The binder covered a patch of strands, neighbouring loops and one helix on an RlpA-like double-psi beta-barrel domain-containing protein from unclassified Candidatus Omnitrophota. This surface mixed aromatic and aliphatic side chains with charged groups and exposed backbone.

Target sequence: MHEKVDAIFTSEVVKYGAASWYSESDPHINRHTANGEIFDDTAWTCASWEYPFGTFLEVTNIATWESVVCRVNDRGPAKRLGRRIDLTKSAFRQIGDLRKGLIQVRVISLKK

Starting minibinder, 81 residues: QKKKENYELVLKIKAALEKIKSEEEAKEFFAERIKSTDDPDEIPLIFTMRRRYLRYRRSGGDVSFFFERFLRNFKEELKDQ

Predicted complex (target, then binder):
């Protein structure tokens, strides 16, 4: 049975897809995110094409129903990769095994 | 230093929640904390704790054990530094 998110803090649109992680040690990662912040893989932030910068997203691993929230500060993942969202290393380890690389997730935007 | 700041925030929230007796009080605490903080890097942690805390409490779990497990994750992350 899936626990409902409190309506006061959610948008009405739910999206599903694959999530991965990215880190400062990846040679293909820019030092600054798309919104201009210094990339910090210990902060709980994420890359998305589908939400404005500053949006808070609840990302839930659908195999375990563990969740983490991230703030959108970057664009990606690359469309050719077929992923919906990339999380920082620290955020991803809250809901998935870094060694596996990909998890299937539910994404819901939250209001502050 | 973000890992350490996150750990310290968890301890502060833990201290406040130990005084809270009901789910409704906890919801009010988290809502106020989310509205009042000016640091956008705190918000993801606060939302995440809210979700996990309420789920754990609704399952009948002992709140003391919730925080011990949650804090262990941050201690492990700090060791990776």
């Amino acid at each position: 049975m899936h626990e409902k998110v409190d309506a006061i803090f959610t948008s009405e649109v739910v999206k599903y897809g694959a999530a991965s992680w990215y880190s400062e040690s990846d040679p293909h990662i820019n030092r600054h995110t798309a919104n201009g912040e210094i990339f910090d893989d210990t902060a709980w932030t994420c890359a998305s094409w589908e939400y404005p910068f500053g949006t808070f997203l609840e990302v839930t691993n659908i195999a375990t129903w563990e969740s983490v929230v991230c703030r959108v500060n970057d664009r990606g993942p690359a469309k050719r990769l077929g992923r919906r969202i990339d999380l920082t290393k620290s955020a991803f380890r809250q809901i998935g095994d870094l060694r596996k690389g990909l998890i299937q997730v539910r994404v819901i935007s939250l209001k502050k | 230093q973000k890992k350490k700041e996150n750990y310290e925030l968890v301890l502060k929230i833990k201290a406040a929640l130990e005084k809270i007796k009901s789910e409704e009080e906890a919801k009010e605490f988290f809502a106020e904390r989310i509205k009042s903080t000016d640091d956008p890097d705190e918000i993801p942690l606060i939302f995440t704790m809210r979700r996990r805390y309420l789920r754990y409490r609704r399952s009948g779990g002992d709140v003391s054990f919730f925080f011990e497990r949650f804090l262990r994750n941050f201690k492990e992350e700090l060791k990776d530094q």

All structures and binding outcomes here came from computation, and none was measured. Each step edited the binder that was the running best at the time and was judged against it.

Step 1 changed Leu45 to Val and Asn73 to Arg, giving a better predicted binder. In helix 3, valine rested against target Trp44 as leucine had. In helix 4, where asparagine had lacked a lasting contact, arginine formed a salt bridge with target Glu66 and a hydrogen bond to the backbone of target Gln94. Its reach and charge plausibly helped, although neither edit was tested alone. Both were carried forward.

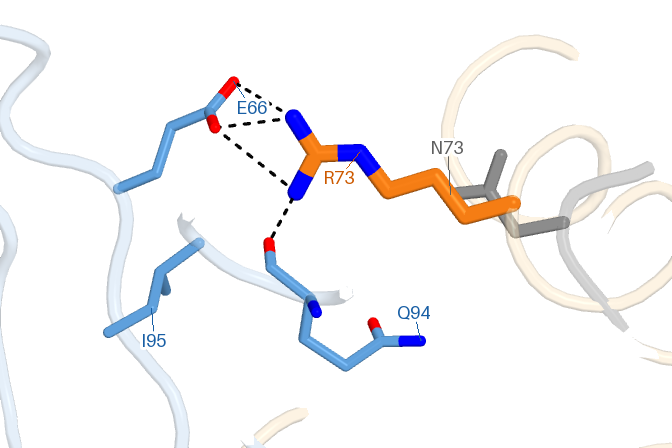
Asn73 to Arg beside target Glu66, Gln94 and Ile95, with the old side chain gray, the new one orange and target residues blue. Throughout, dashed lines are the polar contacts of just the one model drawn; a bond that most other predictions lack is treated as absent in the text.

Step 2 combined Ile34 to Thr, Asp41 to Ser and Arg50 to Gln, and was inferior by the score. Threonine gave up helix 2's packing against target Lys112, and the neutral serine could not keep a loop's salt bridge to target Arg71. Either loss could have mattered. Position 50 had no stable contact before or after.

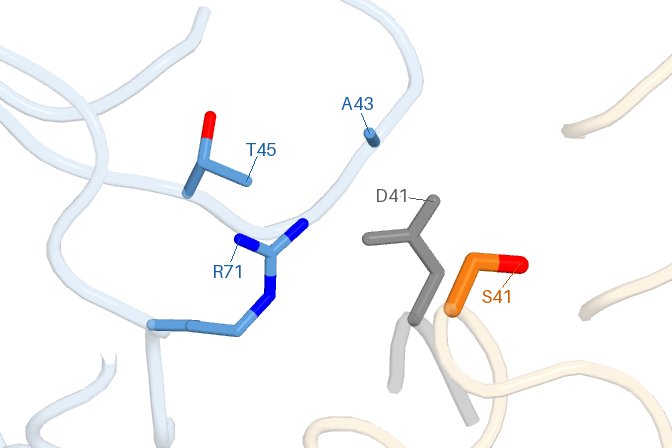
Asp41 to Ser near target Ala43, Thr45 and Arg71.

Phe70 to Met, in step 3, left predicted binding about the same. This helix 4 ring had only grazed target Gln94, so there was apparently little to lose when methionine made no lasting contact. Phenylalanine stayed.

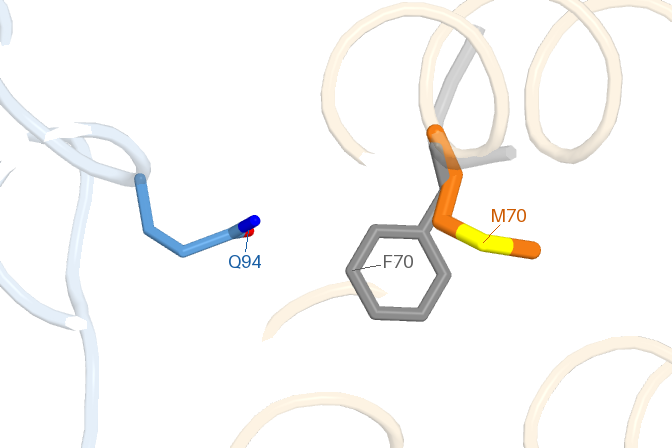
Phe70 to Met beside target Gln94.

Step 4 changed Arg50 to Ile, Arg73 to Glu and Phe74 to Ile, producing a poorer predicted binder. Reversing the charge at 73 removed the salt bridge to target Glu66 and the backbone hydrogen bond, while position 74 lost its packing on target Trp44. Position 50 remained unengaged, making the helix 4 edits the likelier causes.

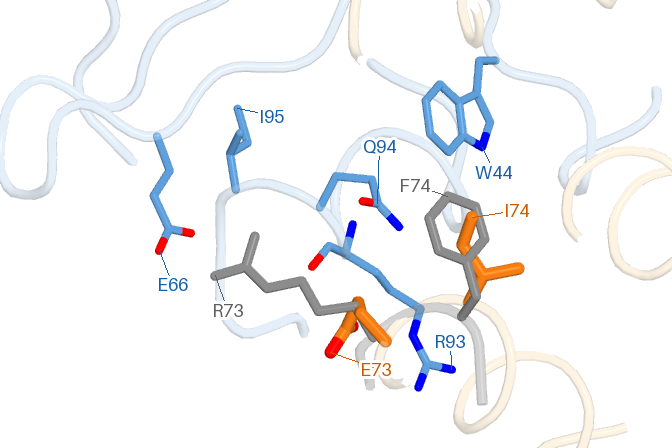
Arg73 to Glu and Phe74 to Ile among target Trp44, Glu66, Arg93 and Gln94.

With Pro44 to Ala, Thr48 to Ser and Phe74 to Val, step 5 was inferior by the score. Proline, early in helix 3, had nestled against target Trp44, Phe56, Val69 and Cys70; of these, alanine reached only Phe56. Serine kept the hydrogen bond to target Val69's backbone, and valine still met target Trp44. All three side chains shrank together, so the cost could not be assigned to one.

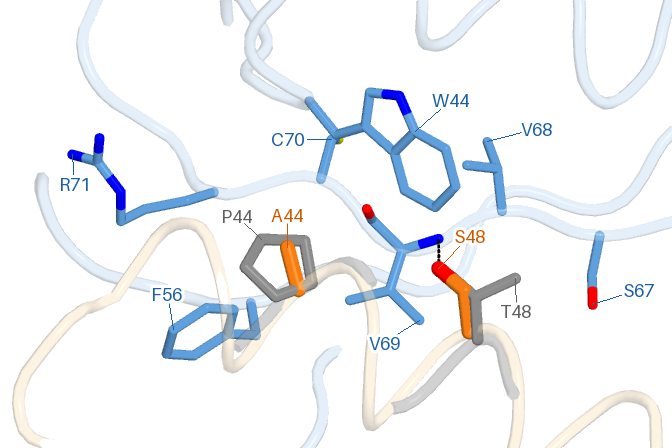
Pro44 to Ala and Thr48 to Ser over target Trp44, Phe56, Val69 and Cys70.

Step 6, Gln1 to Asp, was about level by the score and was not kept. Both residues merely brushed target Thr42, and the added charge at the chain's tip found no partner.

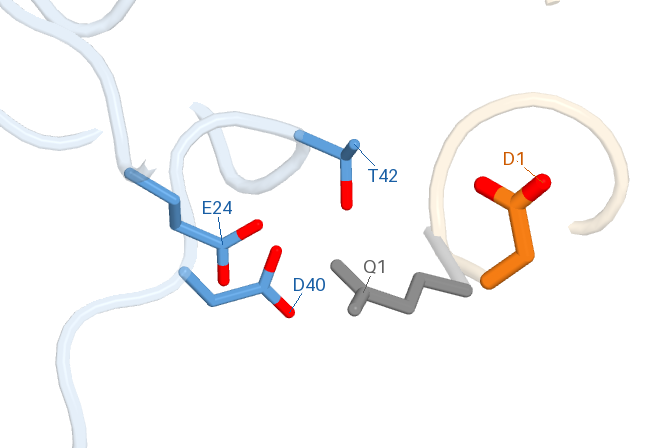
Gln1 to Asp near target Glu24, Asp40 and Thr42.

Step 7 brought Gln1 to Arg, Lys2 to Met and Pro44 to Trp, and yielded a far poorer predicted binder. The variant could not be placed reliably on the target, so its contacts were unknown. Lysine had lain against target Thr42 and Ala43, and proline had fitted closely where a bulky indole might not.

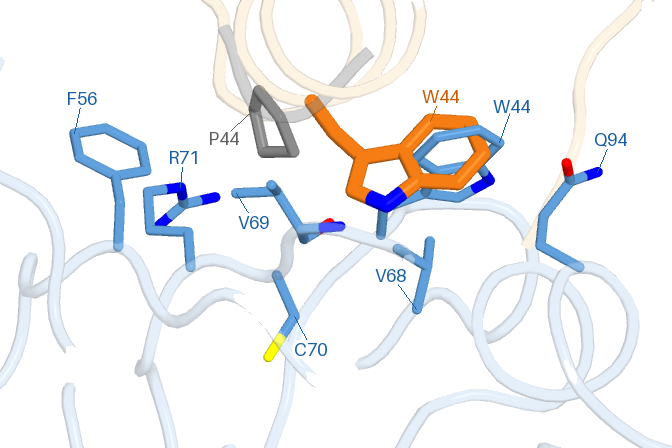
Pro44 to Trp, laid onto the earlier design's pose, with target Trp44, Phe56, Val69 and Cys70.

Lys2 to Asn with Pro44 to Leu made step 8 far inferior by the score. Asparagine lost helix 1's hold on target Thr42 and Ala43. Leucine retained proline's partners and also touched target Arg71, but binder Pro40 and Asp41 lost their contacts with that arginine. The larger side chain may have displaced the adjoining loop, though its effect was not isolated.

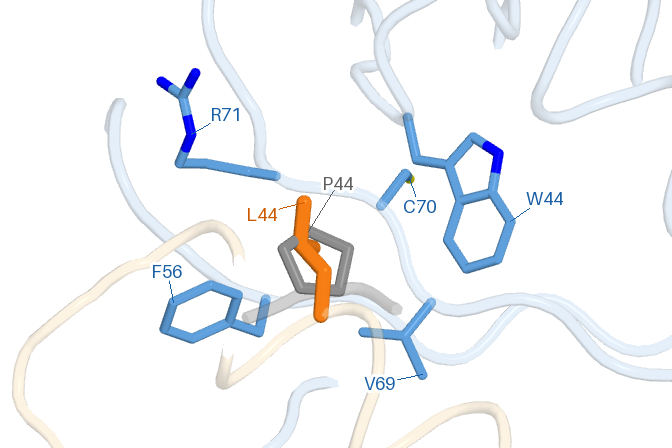
Pro44 to Leu among target Trp44, Phe56, Val69, Cys70 and Arg71.

In step 9, Phe47 to Tyr, Arg52 to Phe and Glu77 to Pro gave a poorer predicted binder. Tyrosine gained a hydrogen bond to target Lys111's backbone. However, phenylalanine could not replace arginine's hydrogen bonds to target Ser67 and Gln94, and proline, which can also distort a helix, lost the one to target Ser90. These losses may have outweighed the gain.

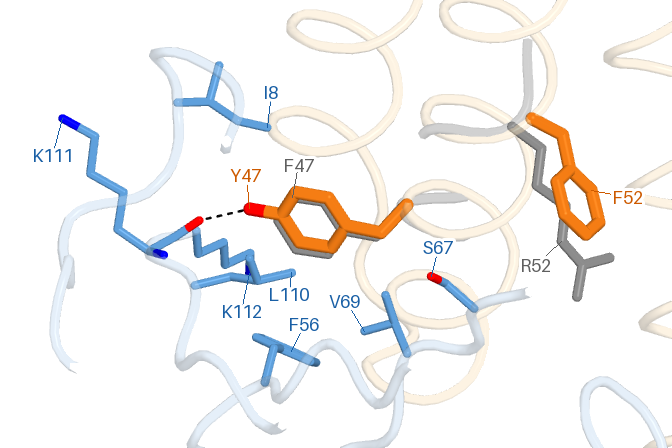
Phe47 to Tyr and Arg52 to Phe with target Phe56, Ser67, Val69 and Lys111.

Step 10 tried Pro44 to Trp alone, and the result was far inferior by the score. Again no dependable placement emerged. This edit was therefore enough to reproduce the collapse of step 7, probably because the site had no room for tryptophan.

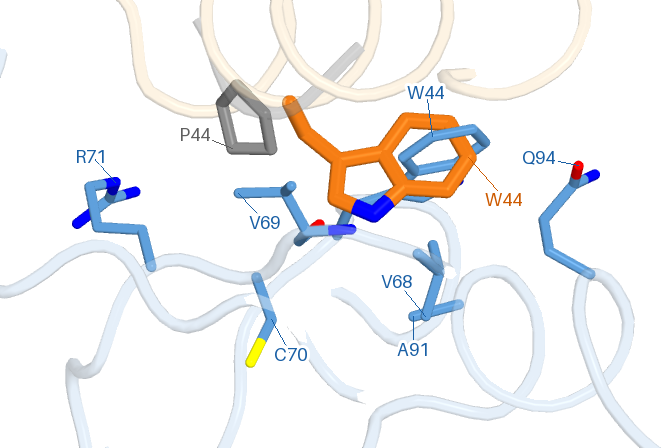
Pro44 to Trp, overlaid on the earlier design's pose, near target Trp44, Val69, Cys70 and Arg71.

Step 11 changed Lys2 to Tyr, Ile34 to Glu and Ile43 to Ser, making a poorer predicted binder. Tyrosine only skimmed target Thr42, and neither replacement for isoleucine kept the packing against target Lys112. A lysine's long carbon chain offers a nonpolar surface, which the polar replacements presumably suited less well.

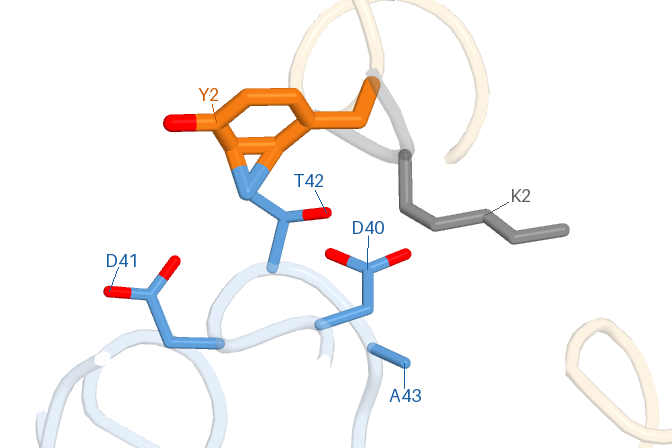
Lys2 to Tyr beside target Asp40, Asp41, Thr42 and Ala43.

Lys2 to Gln, step 12, gave a comparable predicted binder and was set aside. Glutamine still lay against target Thr42 and Ala43, although the backbone hydrogen bond to the threonine disappeared. That bond thus seemed dispensable.

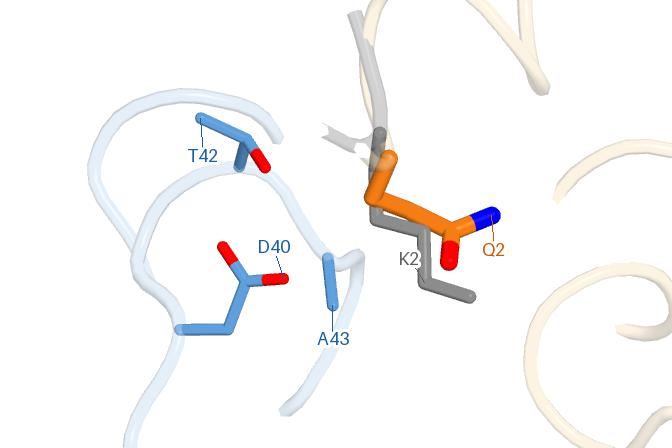
Lys2 to Gln beside target Asp40, Thr42 and Ala43.

Step 13, Phe47 to Met, proved superior by the score. This helix 3 position touched target Phe56, Val69, Leu110 and Lys112 both before and after, so its partners did not explain the gain. Flexible methionine may have fitted more comfortably than a rigid ring, and binder Arg73 and Phe74 did gain packing on target Gln94. The edit joined the running best.

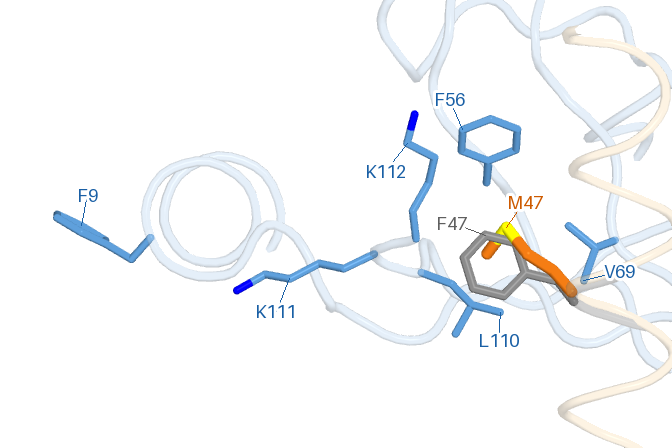
Phe47 to Met among target Phe56, Val69, Leu110 and Lys112.

Pro44 to Ala on its own, in step 14, made little difference by the score. Alanine again reached only target Phe56, while binder Thr48 picked up packing on target Val68 and Val69. A small residue was evidently tolerated here, but proline was retained.

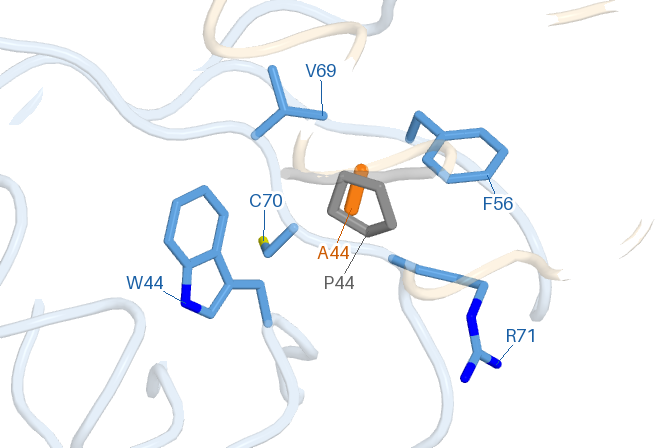
Pro44 to Ala over target Trp44, Phe56, Val69 and Cys70.

Step 15 changed Thr48 to Ser, Arg51 to Ala and Arg52 to Asn, all in helix 3, and produced a better predicted binder. Serine and asparagine preserved the hydrogen bonds to the backbone of target Val69 and Ser67, respectively, with asparagine also packing on the latter. Alanine surrendered a salt bridge to target Glu58 but removed a positive charge near target Arg106. Elsewhere, binder Arg69 paired with target Glu66. Less repulsion or a closer fit of short side chains might explain the gain, and all three edits went forward together.

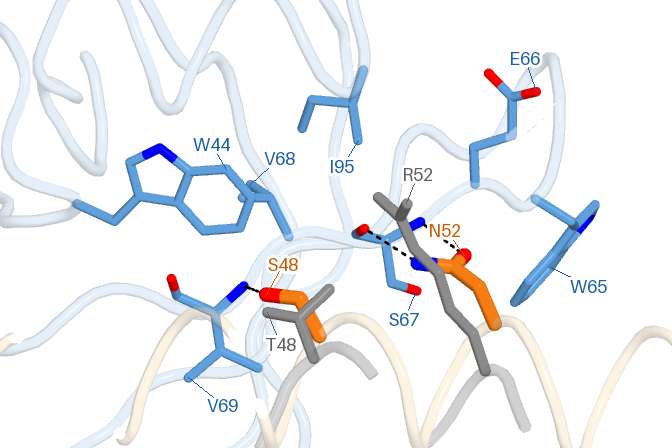
Thr48 to Ser and Arg52 to Asn along target Trp44, Ser67, Val68 and Val69.

Step 16, with Lys27 to Ile, Pro44 to Ala and Leu78 to Ile, was inferior by the score. Position 27 gained a contact with target Val5, position 78 still had none, and alanine shed most of proline's packing. Since alanine alone had been tolerated in an earlier background, the contacts left the cause unclear.

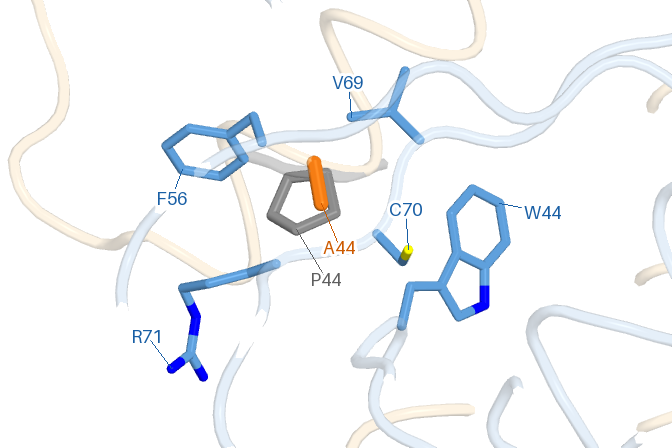
Pro44 to Ala with target Trp44, Phe56, Val69, Cys70 and Arg71.

Lys2 to Leu, Tyr53 to Phe and Arg73 to Gly gave a far poorer predicted binder in step 17. No trustworthy bound arrangement was found. Glycine had no side chain to pair with target Glu66 and tends to loosen helices, making it a reasonable suspect, but the other edits could have contributed.

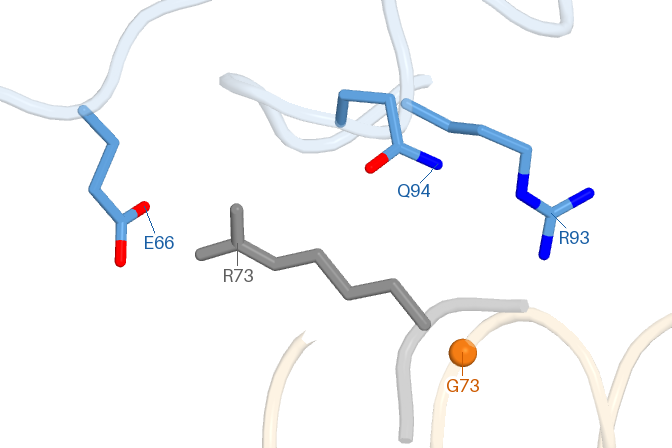
Arg73 to Gly, laid onto the earlier design's pose, near target Glu66, Arg93 and Gln94.

Step 18 changed Arg73 to Lys and Glu77 to Asp, and came out roughly equal by the score. Lysine kept the links to target Glu66 and Gln94, while aspartate kept the hydrogen bond to target Ser90 and added a salt bridge to target Arg93. Conserving the charges appeared sufficient, and the running best stayed unchanged.

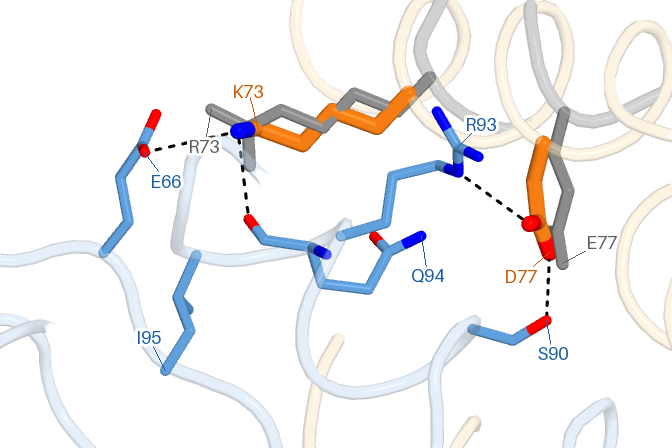
Arg73 to Lys and Glu77 to Asp with target Glu66, Ser90, Arg93 and Gln94.

The overall best came from step 15 and was a far better predicted binder than the start. It carried Leu45 to Val, Phe47 to Met, Thr48 to Ser, Arg51 to Ala, Arg52 to Asn and Asn73 to Arg, and its interface was modelled with confidence.

Final sequence: QKKKENYELVLKIKAALEKIKSEEEAKEFFAERIKSTDDPDEIPVIMSMRANYLRYRRSGGDVSFFFERFLRRFKEELKDQ

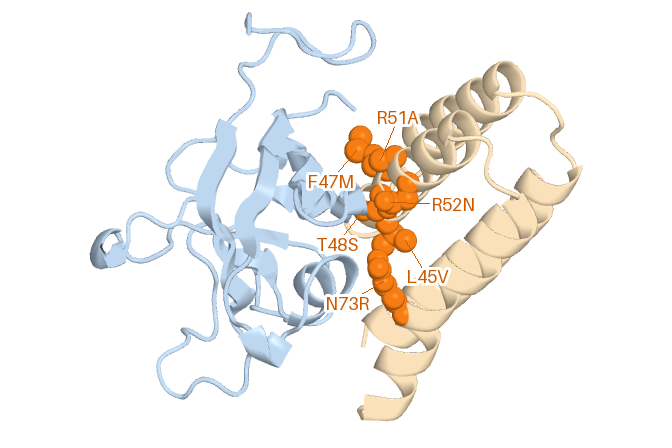
The whole final complex, target pale blue and binder pale orange, with side chains that differ from the start as orange spheres.

The predictions favored a closely fitting helix 3 over target Trp44, Phe56 and Val69. On the binder, that meant nonpolar residues at 43 and 45, a compact one such as proline at 44, and methionine at 47, the only improvement isolated by a single edit. Short hydrogen-bonding side chains at 48 and 52 suited the target's exposed strand backbone. In helix 4, the favored designs had a positive residue at 73 facing target Glu66, phenylalanine at 74 on target Trp44, and an acidic residue at 77 by target Ser90 and Arg93. They also kept binder Asp41 paired with target Arg71, binder Ile34 against target Lys112, and position 2 against target Thr42 and Ala43. The predictions argued most clearly against bulk at binder position 44, and also disfavored combinations that removed the positive charge at 73 or stripped away those outer contacts.